The starting design was an 85-residue minibinder modelled against a response regulator transcription factor from Bacteroidota, possibly a single domain of it. All structures and outcomes here are model predictions, untested by experiment.

Target: MSDNPIFLCGSTPGEVMREGYYHYVNNVPESDLHLLKKINDVGFDFFGNLDAEDRLKYSISYDFHLKQPGNKPLLVNHKLKPLLLDKFSNPWIALCLVSMSSHANSGNIRFKSDEDGKQFEYDLDKDIWVETPRIKLKPREKDILLFSAQGLTMDQIADRLYVSIDTVKFHKKQIFSKLKVKSITEATALAIELSLF

Starting design: RSPPVMVMIYDFGSPEMIVIYVSSDDEDYRLVLIRKNKRLYIRVKEDGERELVAVLNFDDVSEEEIDEILKAIKEFLKEDGVKIR

Folding the sequences together gives this model.
């Protein structure tokens, strides 16, 4: 299992290293290949419009599917942060983090600044970047919200997470404060709309 | 259990990707970042053993820039819950 994780699509780490970028071309469904081309276009355009001193302050994230041998395609999240620029201020070395996506669909294209909290989302329908507020739920807050959406009571949530009911109440208060809502029903609806799961 | 993650280095001047960390549900991999002589050694610690997976050479980069890069890597990985040394 450890030698063939789900993000390698049935390949070994050595095979992925030799394939390089073609690993994605070979393992991404056709519909999402078009999306990845779009992401490259709009992402490099956004990056190129940044002042050079800001280019290392931003990272991009987006979701797309990877094929799985014998299984449904897996929706992954891809976060990419430039670490070094070349002499023309283009990306040279970048760090990429691949994880399971918390969203339902491909896309969710975002630029985020490490320093000033600015966040931009690409609106694929309007074909523009839109600055959006940056809301972030902690892992325990996501768990509580998901269990609440499934209909579990605070007692049941506390039992599931091996914490006290007061701890669950504390986290619910934090969720409400972050989302500026008054109920778990509102919190769930807004979190779905904003893809915070 | 931590969700599965993969960490890579892209070199836009080369077609290669460097896979430096892959976690799974049953394994306790630890990413170890060691800076020495303008080099960043990237190792995975598995069951008490360390395996070298990458070396980034920064001969053309100032010491202050290398410090900033190391900080950025750690913050980026930490933000998404990846365990680092």
């Amino acid at each position: 299992m450890s030698d063939n994780p789900i993000f390698l699509c049935g390949s070994t780490p050595g095979e992925v290293m030799r394939e390089g970028y073609y690993h994605y071309v070979n393992n991404v469904p056709e519909s999402d290949l078009h999306l990845l081309k779009k992401i490259n276009d709009v992402g490099f355009d956004f990056f190129g419009n940044l002042d050079a001193e800001d280019r290392l302050k931003y990272s991009i994230s987006y979701d797309f599917h990877l094929k799985q041998p014998g299984n449904k395609p897996l929706l992954v999240n891809h976060k990419l942060k430039p670490l070094l620029l070349d002499k023309f201020s283009n990306p040279w070395i970048a760090l990429c983090l691949v994880s399971m996506s918390s969203h339902a669909n491909s896309g969710n294209i975002r630029f985020k600044s490490d320093e000033d909290g600015k966040q931009f989302e690409y609106d694929l329908d309007k074909d523009i970047w839109v600055e959006t507020p940056r809301i972030k739920l902690k892992p325990r807050e996501k768990d509580i919200l998901l269990f609440s959406a499934q209909g579990l009571t605070m007692d049941q949530i506390a039992d599931r997470l091996y914490v006290s009911i007061d701890t669950v109440k504390f986290h619910k208060k934090q969720i409400f404060s972050k989302l500026k809502v008054k109920s778990i029903t509102e919190a769930t609806a807004l979190a779905i709309e904003l893809s915070l799961f | 259990r931590s969700p599965p993650v993969m960490v890579m280095i892209y070199d836009f001047g080369s077609p290669e990707m460097i896979v430096i960390y892959v976690s799974s549900d049953d394994e306790d991999y630890r990413l170890v970042l060691i800076r020495k002589n303008k080099r960043l050694y990237i190792r995975v610690k598995e069951d008490g053993e360390r395996e070298l997976v990458a070396v980034l050479n920064f001969d053309d980069v100032s010491e202050e820039e290398i410090d900033e890069i190391l900080k950025a890597i750690k913050e980026f990985l930490k933000e998404d819950g990846v365990k680092i040394r």

The binder's first strand paired with the target strand spanning Trp92 to Val98, through backbone hydrogen bonds from Met6, Met8, Tyr10 and the adjoining loop residue Phe12. The binder's helix lay against target Lys79, Lys81, Leu83 and Leu95. Each variant was built on, and compared with, the best design so far, called the template.

## Variant 1

With V5R, Y10P and V53M, the design ranked lower, and no reliable pose emerged. Binder Tyr10 had packed against target Leu80 and Cys96 and hydrogen-bonded to Ala94. Proline lacks a backbone NH and suits strands poorly, so it plausibly disrupted the pairing. Binder Val5 had made only marginal contact, and Val53 nothing consistent.

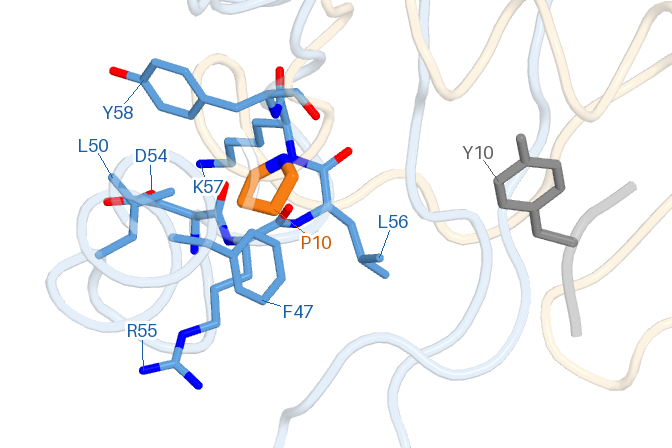
Y10P, overlaid on the template's pose near target Leu50, Arg55 and Tyr58, with the old side chain gray, the new one orange and target residues blue. In every panel, a dashed line is a polar contact in that particular model; the text goes by what most predictions agree on, which may be fewer bonds.

## Variant 2

E27Q, F58M and F76H lowered predicted affinity and left the placement uncertain. Binder Phe76 had rested on target Lys79, Lys81, Leu95 and Leu97, a greasy surface of leucines and lysine stems that may suit polar histidine less well. Binder Phe58 had touched target Leu84, while Glu27 had no steady partner.

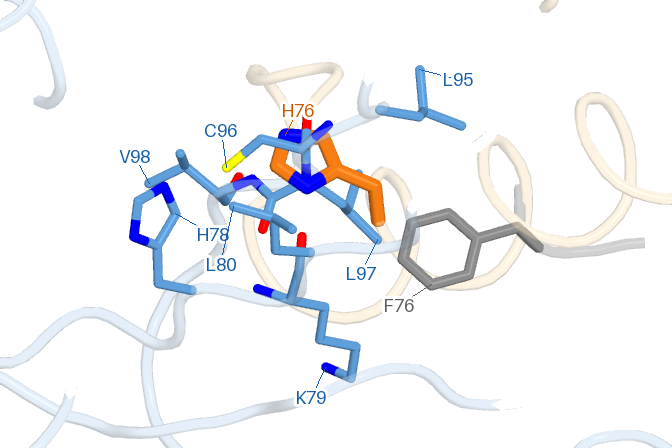
F76H, overlaid on the template's pose beside target Lys79, Leu95 and Leu97.

## Variant 3

I69A and I73A increased predicted affinity greatly, and this variant became the template. Both helix positions still touched target Leu83; Ala69 added Leu84, while Ala73 gave up Leu95. Elsewhere, binder Val7 gained target Leu95 and Val61 reached Trp92, although Glu79 came near the like-charged target Asp114. Alanine favors helices, and its small size may have let the binder settle closer.

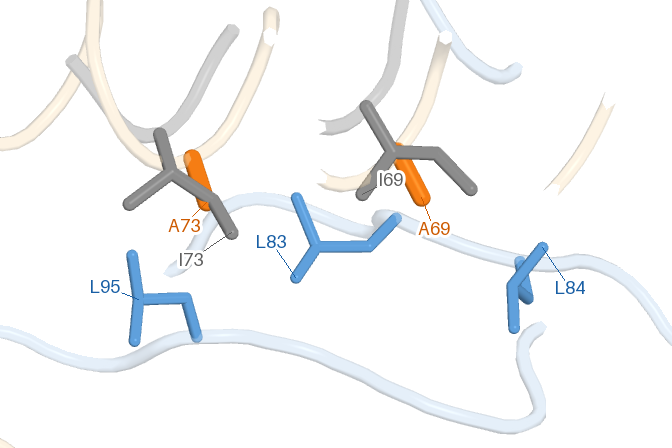
I69A and I73A with target Leu83, Leu84 and Leu95.

## Variant 4

The variant carrying P4A and R50H was much less likely to bind, by the model, and had no dependable pose. Binder Pro4 had lain against target Phe7 and Met100, whereas Arg50 only grazed Met1. Alanine probably sacrificed both packing and rigidity just before the pairing strand.

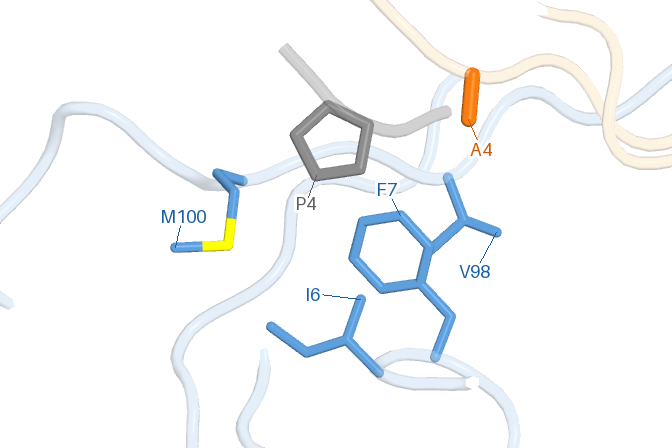
P4A, overlaid on the template's pose near target Phe7 and Met100.

## Variant 5

After I9Y and Y10W, the design ranked far worse and could not be placed with confidence. Binder Ile9 had packed against target Leu95, and Tyr10 against Leu80 and Cys96. Enlarging neighboring side chains on both faces of the strand may have crowded the pairing.

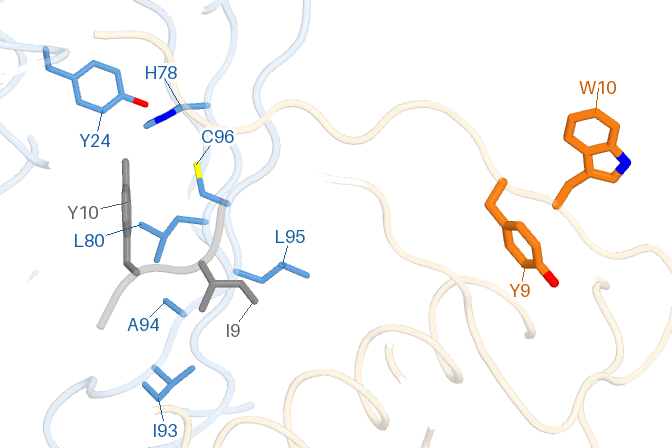
I9Y and Y10W, overlaid on the template's pose near target Leu80, Leu95 and Cys96.

## Variant 6

Predicted affinity fell sharply with P4K, M8Y and P15Y, and the pose became unreliable. Binder Pro4 was again removed from target Phe7 and Met100. Flexible Met8, which had packed against and hydrogen-bonded to target Cys96, gave way to a rigid ring that may not have fitted. Binder Pro15 had only brushed target Gly20 and Tyr21.

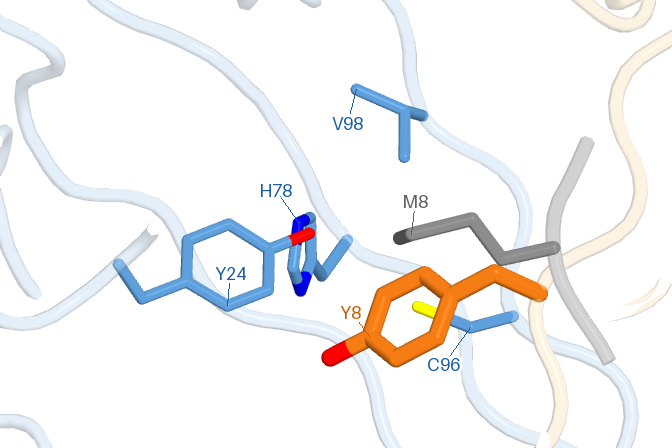
M8Y with target Tyr24, His78, Cys96 and Val98.

## Variant 7

I9L, F12L and E65D gave a lower predicted affinity. Binder Leu9 kept target Leu95, and Asp65 stayed at the fringe of Leu84. Binder Leu12 retained the hydrogen bond to target Trp92 and gained Ala94 but lost Phe44, suggesting that the aromatic ring's reach mattered. New contacts from binder Tyr10 to target His78, and Pro15 to Tyr21, did not compensate.

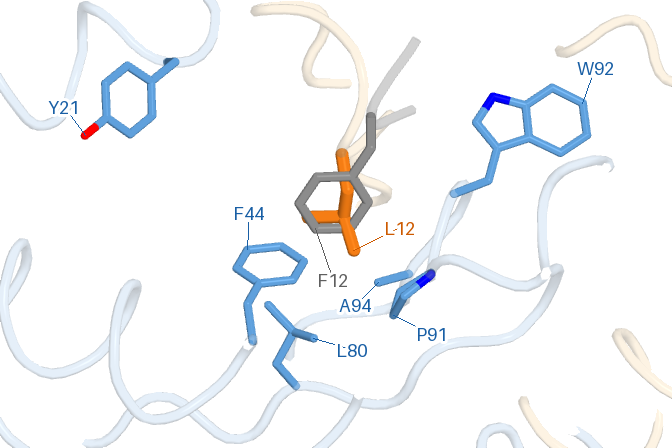
F12L with target Phe44, Pro91, Trp92 and Ala94.

## Variant 8

With Y10V and E65D, the design ranked much lower. Binder Val10 preserved the backbone hydrogen bond to target Ala94 but no longer reached Leu80 or Cys96. Because position 65 remained peripheral, this lost packing was the likelier cause.

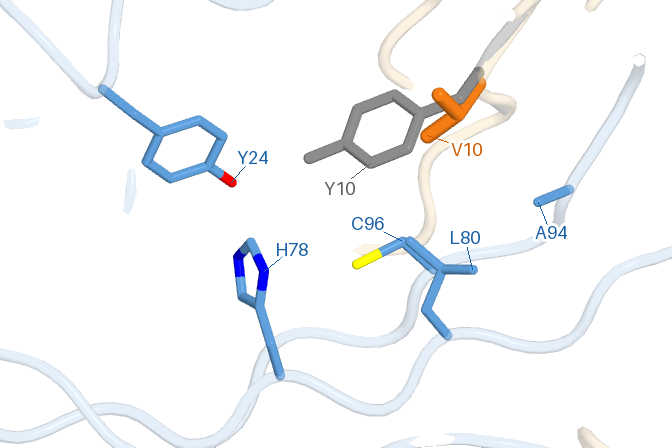
Y10V with target Leu80, Ala94 and Cys96.

## Variant 9

D11Q, F76E and L77I decreased predicted affinity steeply, leaving no trustworthy pose. Binder Asp11 had hydrogen-bonded to target Trp92 and touched Ile93, and both Phe76 and Leu77 had contacted Leu95. Despite the nearby target Lys79 and Lys81, glutamate may have been a poor substitute for a ring covering their nonpolar stems.

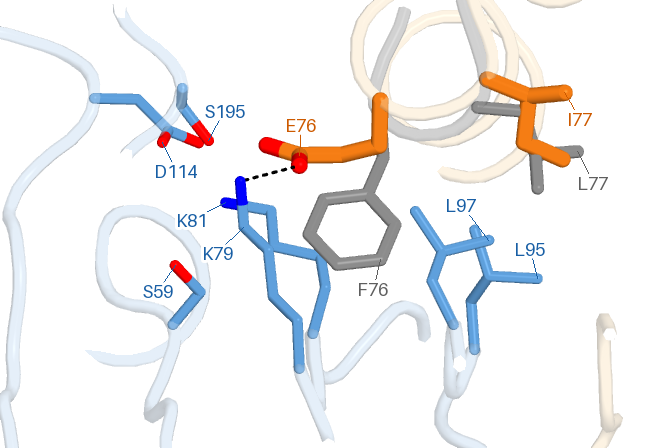
F76E and L77I with target Lys79, Lys81 and Leu95.

## Variant 10

Combining E46Q, F58M and A73V made binding far less likely, by the model, with no clear placement. Binder Phe58 had packed against target Leu84 and Ile93, and Ala73 against Leu83; Glu46 had no lasting contact. Either losing the ring or returning a branched side chain to the helix could have been responsible.

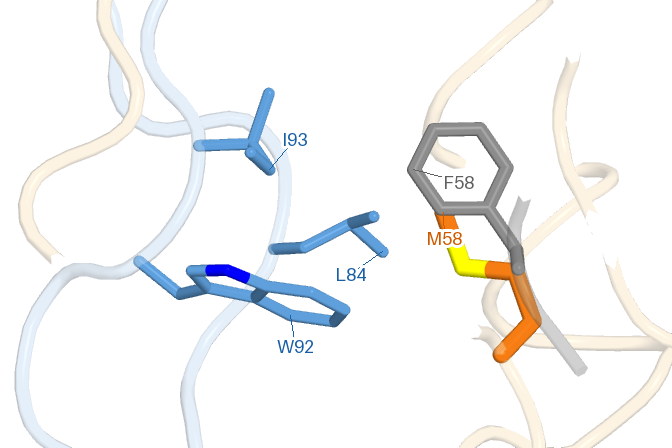
F58M with target Leu84, Trp92 and Ile93.

## Variant 11

The R50E and A69L variant ranked far lower, its pose unresolved. Binder Ala69 had sat against target Leu83 and Leu84, and leucine restored bulk like that of the original isoleucine, possibly pushing the helix away. The charge reversal at binder position 50, on the margin near target Met1, may also have contributed.

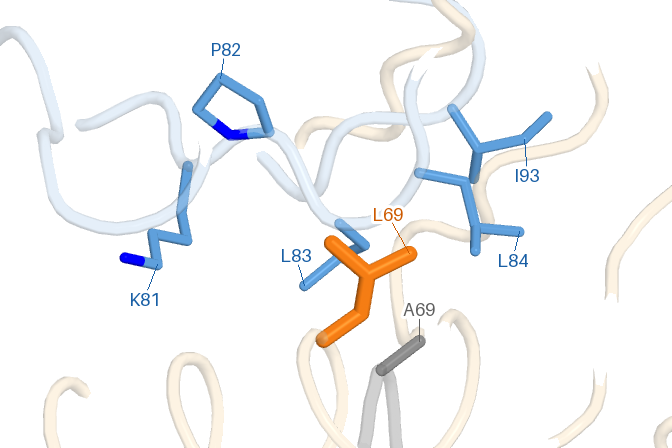
A69L, overlaid on the template's pose near target Leu83 and Leu84.

## Variant 12

I9S, Y29L and E79K produced a large drop in predicted affinity and no convincing pose. Serine removed a strand-favoring, nonpolar partner for target Leu95, and binder Tyr29 had touched target Met1. Lysine at binder position 79 could relieve repulsion from target Asp114, but could not keep the salt bridge to Lys112.

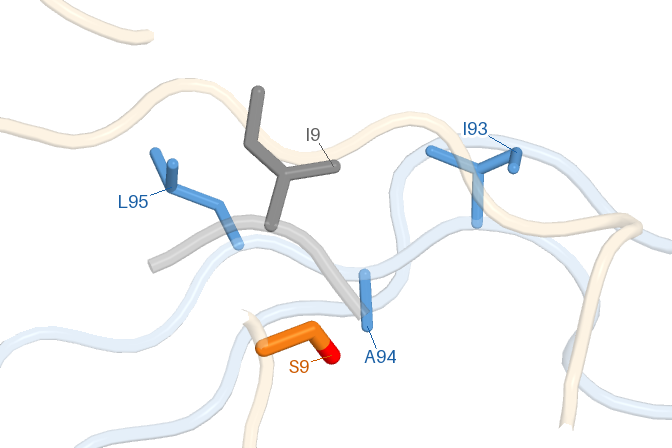
I9S, overlaid on the template's pose near target Ile93, Ala94 and Leu95.

## Variant 13

Predicted affinity was much lower with M17T and F76S, and the binder's position was uncertain. Binder Met17 had packed against target Gly20 and Tyr24, and Phe76 against Lys79, Lys81 and Leu95. The shorter, polar replacements probably left both patches uncovered.

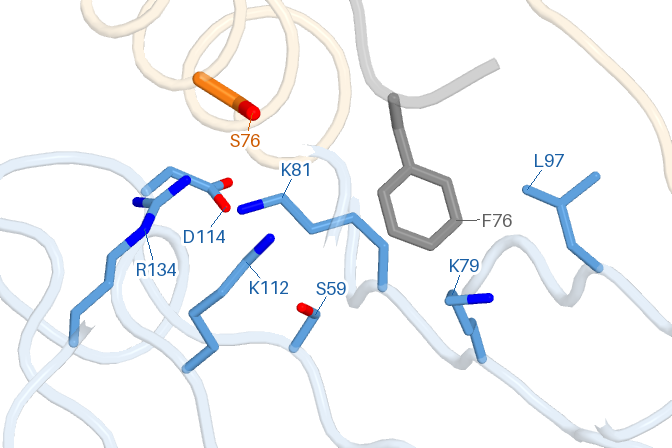
F76S with target Lys79, Lys81 and Leu97.

## Variant 14

V5R, G13R and V61A raised predicted affinity, making this the new template. Binder Arg5 kept target Leu97, Arg13 turned a glancing contact with Trp92 into packing, and Ala61 touched Leu84 as well as Trp92. Binder Pro3 also gained target Leu146, Asp60 reached Trp92, and Asp80 formed a salt bridge with Lys142. Better enclosure of Trp92 may have helped, though no edit was tested alone. Arg5's presence here pointed further toward Y10P as the problem in variant 1.

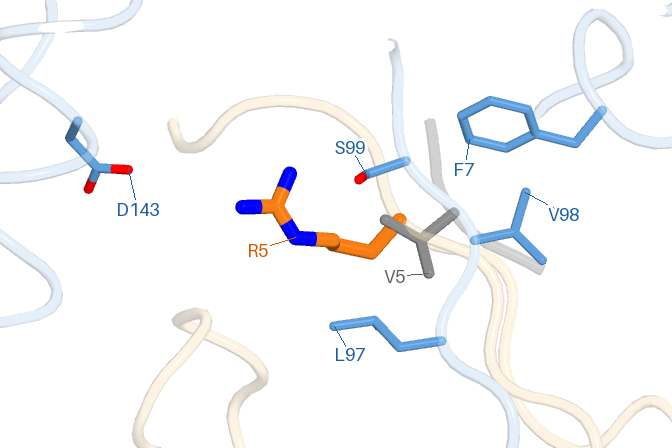
V5R with target Phe7, Leu97 and Asp143.

## Variant 15

With F12D, V22S and V82Y, the design ranked far worse and adopted a different pose. Binder Asp12 lost phenylalanine's packing against target Phe44, Pro91, Trp92 and Ala94, along with the backbone bond to Trp92, probably because a charge suited this nonpolar pocket poorly. Binder Ser22 left target Asp3 and Asn4 for a backbone hydrogen bond with Val98, while Tyr82 remained marginal.

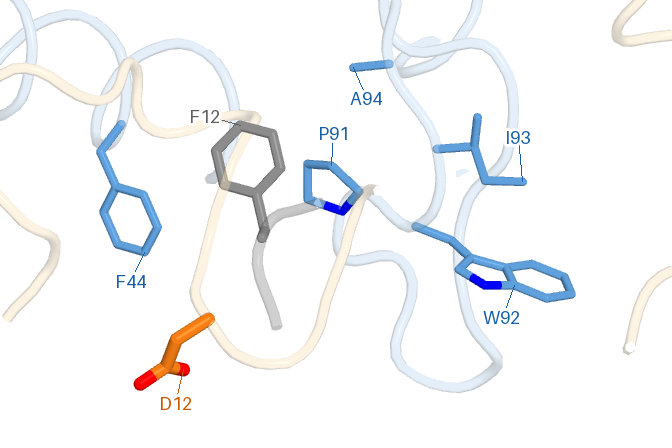
F12D with target Phe44, Pro91, Trp92 and Ala94.

## Final design and target preferences

Variant 14 was the best overall, carrying V5R, G13R, V61A, I69A and I73A. It ranked far above the starting design and had a confidently predicted interface.

Final design: RSPPRMVMIYDFRSPEMIVIYVSSDDEDYRLVLIRKNKRLYIRVKEDGERELVAVLNFDDASEEEIDEALKAAKEFLKEDGVKIR

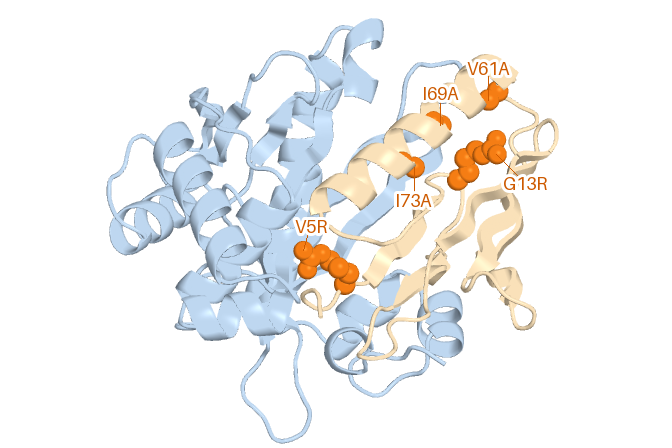
The final complex, with the target pale blue, the binder pale orange and side chains that differ from the start shown as orange spheres.

Because edits came in groups, preferences at single positions remain inferences. The predictions favored an unbroken binder strand paired with target Trp92 to Val98, with methionine at positions 6 and 8 and isoleucine at 9. They favored aromatic rings at binder position 10 (tyrosine, against target Leu80), 12 (in the Phe44 and Trp92 pocket), 58 (beside Leu84 and Ile93) and 76 (across Lys79 and Lys81). Binder Pro4 suited target Phe7 and Met100, and alanines at binder positions 69 and 73 suited target Leu83. Arginines at binder positions 5 and 13, together with alanine at 61, were also favored. The changes to avoid, by the model, were proline or extra bulk in the pairing strand, smaller or polar replacements for the aromatic anchors, loss of Pro4, and larger side chains where the helix meets target Leu83.